The target is a DUF4296 domain-containing protein from Cytophagales.

Target sequence: MRLIHPVNGRLERAMTMRTFLIIGLILFGCASKEAVPAGILTSEEMVEMYSEMYLAEEKVNRMGLPRDSAVKVFKIIERKVFEKTKVSDTVFRQSIHYYMDRPLEMEQIYTAVVDSLNLREQRTTVKSVKE

Starting nanobody, numbered sequentially along the chain: EVQLLESGGGLVQPGGSLRLSCAASGRTLSDYMMAWFRQAPGKERELVSEIVDDEFTNYADSVKGRFTISRDNSKNTLYLQMNSLKPEDTAVYYCNALSLIDVDEDGYWGQGTLVTVSS

Every structure and binding effect here is computed rather than measured.

The first mutant changes the nanobody's E to N at position 55, F to I at 56 and D to L at 104, and the calculation disfavors it. Originally, E55 pairs with target R79, F56 rests on target L65, S69 and V73, and D104 pairs with target R120 and R123. The mutant has no reliable pose, so blaming the lost charges or ring is only an inference.

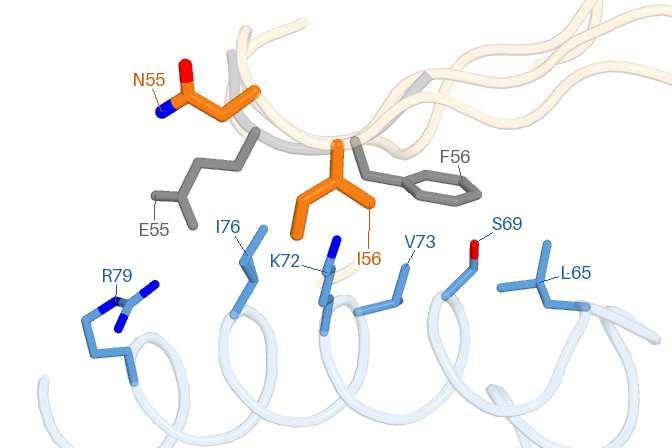
E to N at 55 and F to I at 56 (old side chains gray, new orange), near target L65, V73 and R79 (blue). Each close-up shows one of several predicted models, with close polar atoms joined by dashes; a bond that most other predictions lack is treated as absent in the text.

Replacing D with F at position 53 and D with G at 104 leaves the prediction about level. D53's salt bridge to target K80 gives way to a ring lying across target V73, I76, I77 and K80, while G104 holds no lasting contact and the nanobody shifts. New packing may offset lost charge pairs. The starting design remains the baseline.

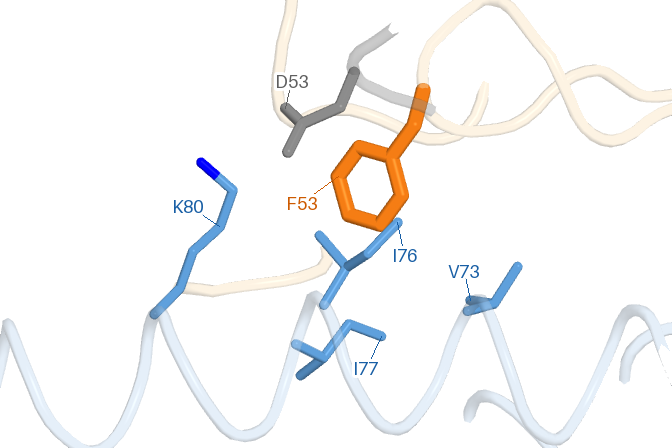
D to F at 53, with target V73, I76, I77 and K80.

S to D at position 30, together with S to A at 99, is favored and becomes the baseline. Both positions keep their backbone hydrogen bonds, to target K80 and K59 respectively. Nanobody I101 gains contact with target V81, while some other contacts lapse. An acid near K80 could help, but neither replacement is tested alone.

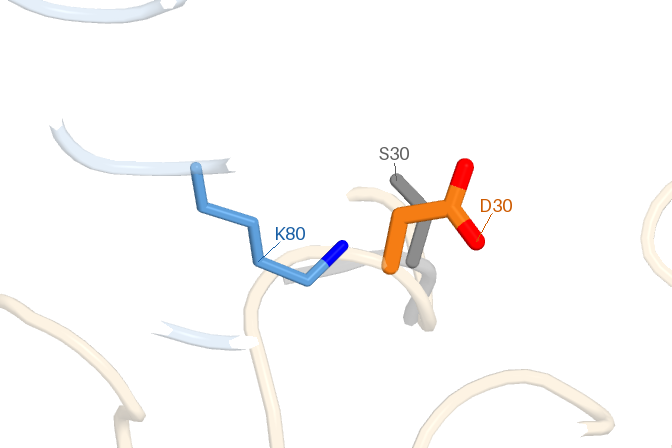
S to D at 30, beside target K80.

L to P at position 100 with D to I at 106 is strongly disfavored. L100, in the CDR3 loop, sits against target I77 and K80, whereas D106 has no regular partner. The mutant cannot be placed with confidence. Proline may both spoil that packing and distort the loop.

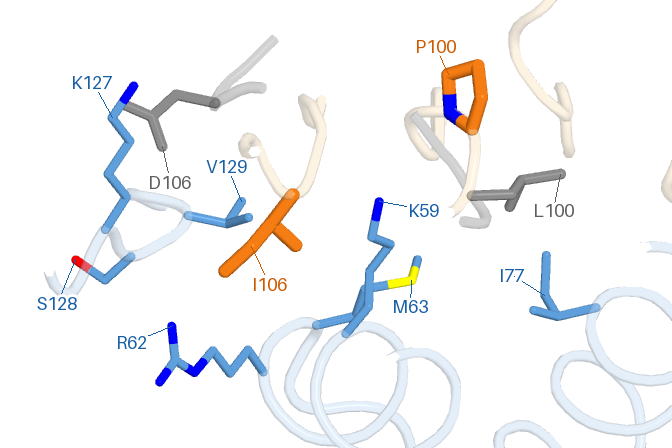
L to P at 100 and D to I at 106, with target residues including M63, I77 and K127.

The calculation also strongly disfavors L to G at position 100 on its own, finding no dependable pose. Glycine removes the side chain that covers target I77 and the hydrocarbon stem of K80, and it loosens the backbone. This suggests that the leucine is a hydrophobic anchor.

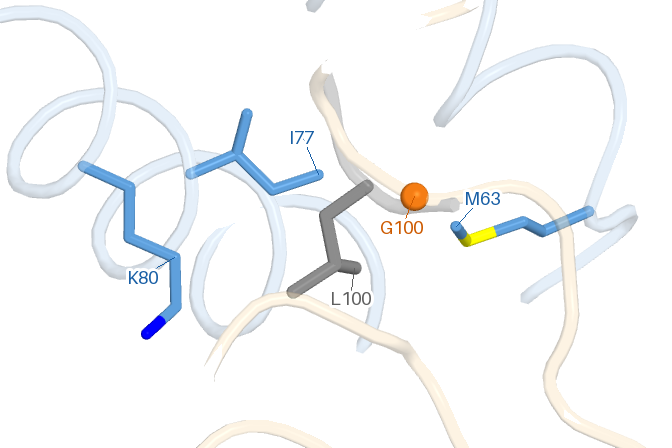
L to G at 100, laid onto the baseline pose near target M63, I77 and K80.

V to A at position 52 makes little difference, and the baseline stands. Valine lies against target V73 and I76, while alanine only grazes I76. With neighboring contacts rearranging, the extra bulk appears dispensable.

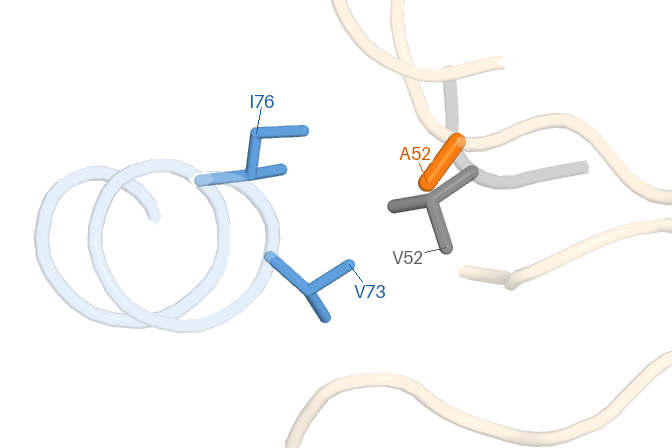
V to A at 52, with target V73 and I76.

A mutant with Y to F at position 32, T to I at 57 and D to Y at 104 is favored, and all three replacements carry forward. Positions 32 and 57 have no stable target contact before or after. D104 only skims target T124 and K127 in the baseline, but tyrosine spreads over target L55, R120, E121 and T124. Nanobody L98 also gains contact with target K59. The broad ring is a plausible contributor, though its effect is not isolated.

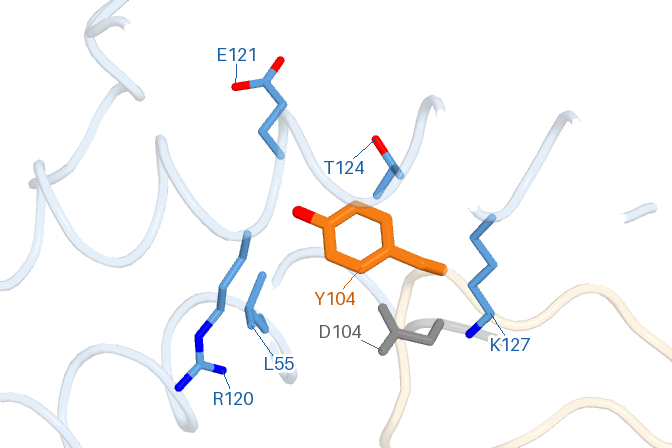
D to Y at 104, with target L55, R120, E121 and T124.

Combining D to G at position 53, Y to H at 104 and D to R at 106 is strongly disfavored. It removes an acid that pairs with target R79 and K80, and shrinks the ring at 104. Arginine might relieve D106's repulsion from target E131, but without a trustworthy pose that remains speculation.

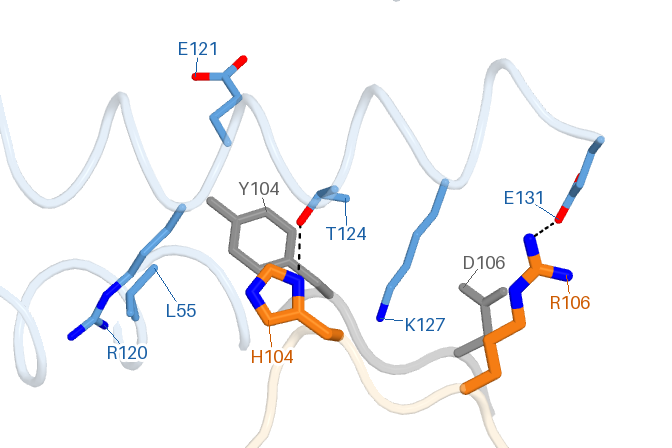
Y to H at 104 and D to R at 106, near target L55, T124 and E131.

The calculation favors I to L at position 101, which joins the baseline. Isoleucine only brushes target E52, K80 and K84, whereas leucine settles against K80. Moving the branch point outward probably improves the fit, even though nanobody E105 loses a backbone hydrogen bond to target K59.

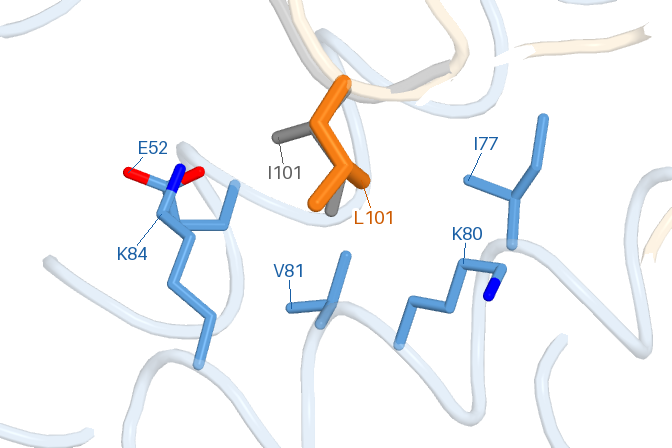
I to L at 101, with target E52, K80 and K84.

L to Y at position 101 is disfavored, so leucine stays. Both side chains lean on target K80, and the contacts do not explain the difference.

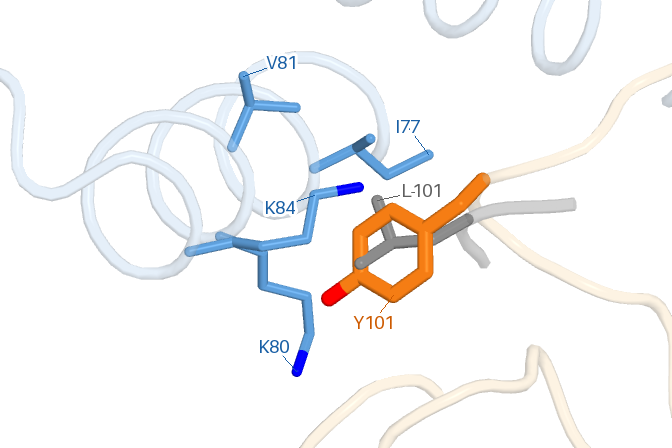
L to Y at 101, with target I77, K80, V81 and K84.

E to Y at position 55 plus L to Y at 100 is strongly disfavored. Y55 still meets target I76 but gives up the salt bridge to R79, and Y100 still meets target I77 and K80. Nanobody D30 and D53 also lose their bonds to K80. Preserved packing apparently cannot make up for these polar losses.

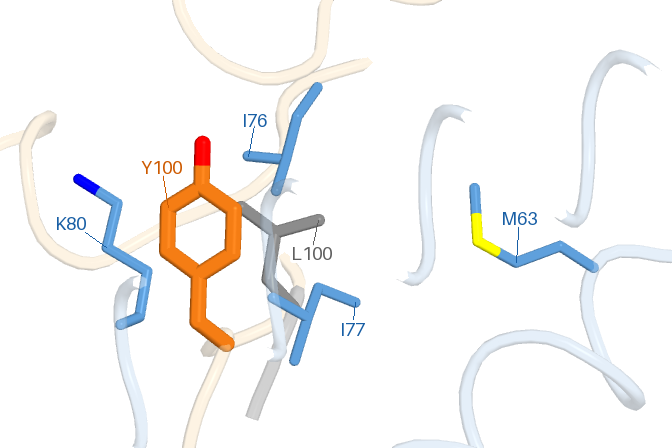
L to Y at 100, with target M63, I76, I77 and K80.

A to E at position 99 is essentially neutral, and alanine is kept. Either residue bonds to target K59 through the backbone, as serine did, which may explain why the side chain matters little here.

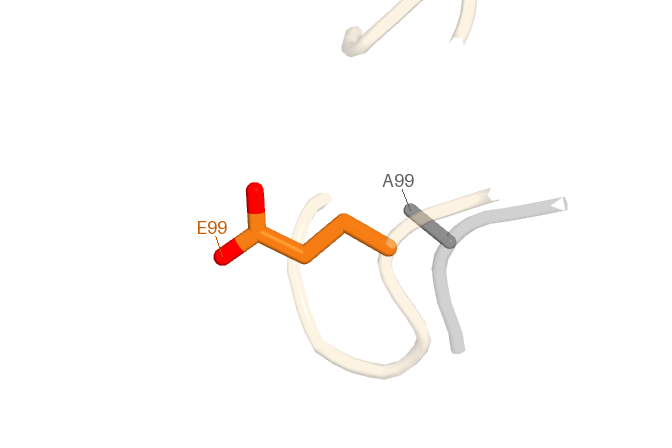
A to E at 99, with no target residue near enough to draw.

Changing D to K at position 30, L to N at 98 and L to Y at 100 gives a disfavored mutant. K30 lacks D30's hydrogen bond to target K80 and brings a like charge nearby. L98 covers target K59 and M63, whereas polar N98 hardly reaches K59. Y100 retains leucine's partners. Any of the three could contribute.

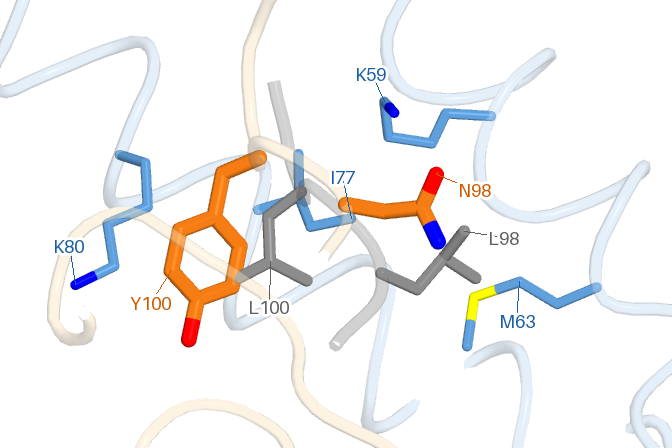
L to N at 98 and L to Y at 100, with target K59, M63, I77 and K80.

D to G at position 53, L to E at 100 and V to H at 103 are together strongly disfavored. In the baseline, D53 pairs with target R79 and K80, L100 covers target I77, and V103 nestles against target E58, K59 and R62. No convincing pose emerges. Deleting a paired charge while putting another on a hydrophobic patch is probably costly.

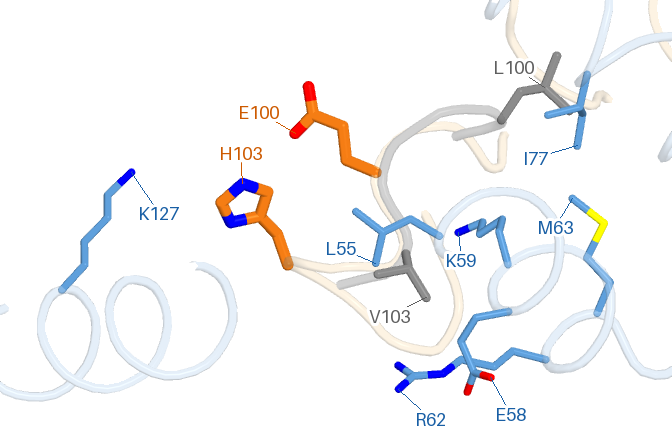
L to E at 100 and V to H at 103, laid onto the baseline pose near target E58, K59, R62 and I77.

The calculation disfavors L to F at position 100 with Y to R at 104. Phenylalanine keeps target I77 and K80 and adds I76, but arginine loses tyrosine's remaining contact, with target T124. Nanobody D30's hydrogen bond also disappears. These losses may outweigh the wider packing.

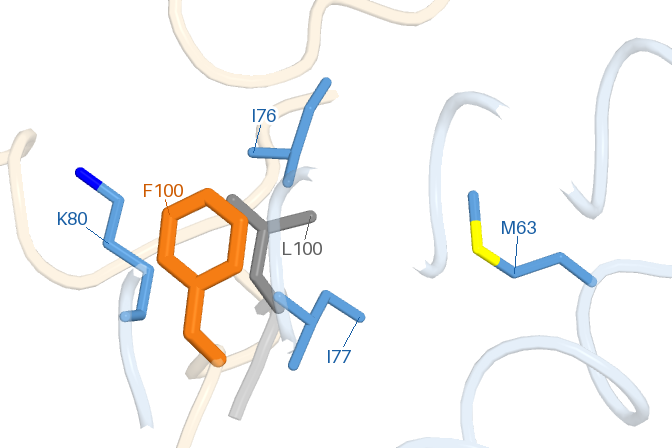
L to F at 100, with target M63, I76, I77 and K80.

A mutant carrying D to W at position 53, F to T at 56 and L to W at 98 is strongly disfavored. W53 trades salt bridges for packing against target I76 and K80, T56 loses the ring's hold on target S69, K72 and V73, and W98 adds target R62 to leucine's partners. The nanobody shifts, perhaps to accommodate the bulky tryptophans.

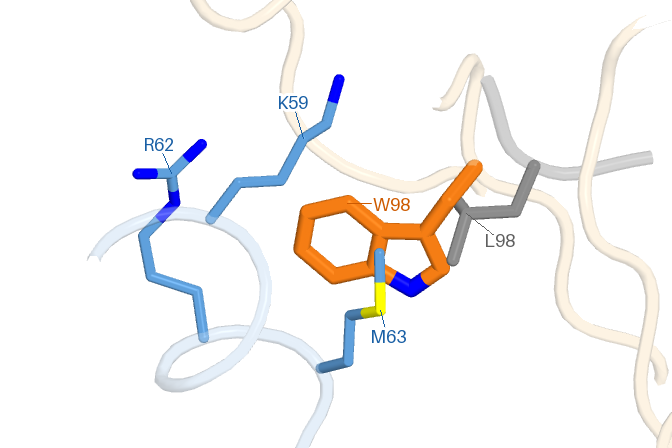
L to W at 98, with target K59, R62 and M63.

D to W at position 53, L to D at 98 and V to E at 103 are strongly disfavored too, with no credible pose. D53's salt bridges are removed, and acids replace hydrophobic residues lying along target E58, K59, R62 and M63. Despite its charges, that stretch may prefer nonpolar partners against its side-chain stems.

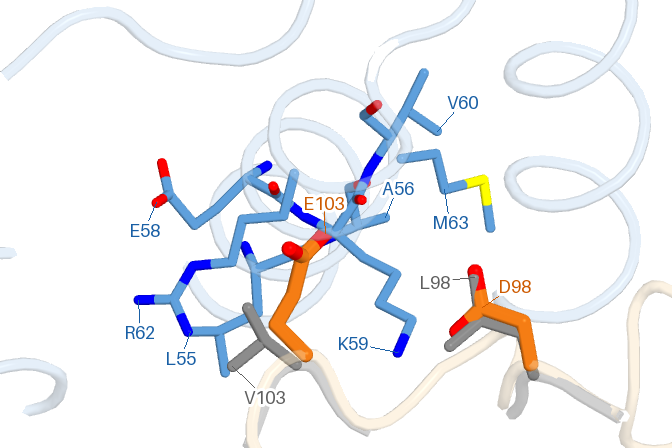
L to D at 98 and V to E at 103, laid onto the baseline pose near target E58, K59, R62 and M63.

The best design is the baseline reached with I to L at position 101, and the calculation strongly favors it over the start. It also carries S to D at 30, Y to F at 32, T to I at 57, S to A at 99 and D to Y at 104. Its interface is predicted with moderate confidence.

Final sequence: EVQLLESGGGLVQPGGSLRLSCAASGRTLDDFMMAWFRQAPGKERELVSEIVDDEFINYADSVKGRFTISRDNSKNTLYLQMNSLKPEDTAVYYCNALALLDVYEDGYWGQGTLVTVSS

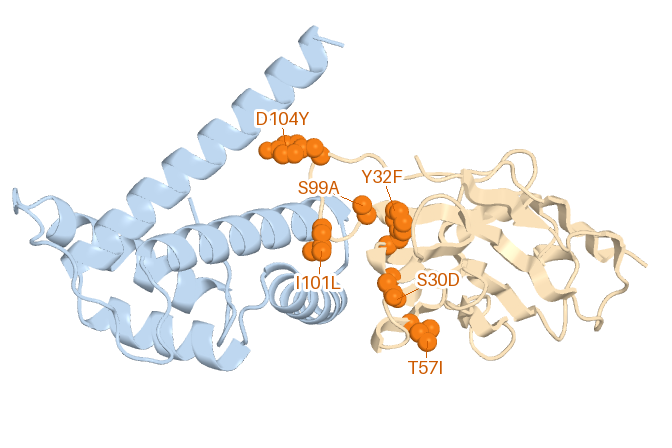
The final complex, with the target pale blue, the nanobody pale orange and changed side chains as orange spheres.

Against this target, the predictions favor hydrophobic packing in CDR3 supported by acids in CDR2. The clearest evidence is for leucine at nanobody positions 100, against target I77 and K80, and 101, against K80. Combined replacements suggest keeping D53 and E55 near target R79 and K80, F56 against target V73, nonpolar L98 and V103 around target K59, and Y104 by target T124. Positions 30 and 99 supply backbone hydrogen bonds, with D and A favored as a pair, and both 52 and 99 tolerate some change.

The predictions argue against glycine at 100 and tyrosine at 101. Less directly, they discourage proline, acids or rings at 100, lysine at 30, polar residues at 98 and 103, and giving up the CDR2 salt bridges, although one mutant with phenylalanine at 53 breaks even.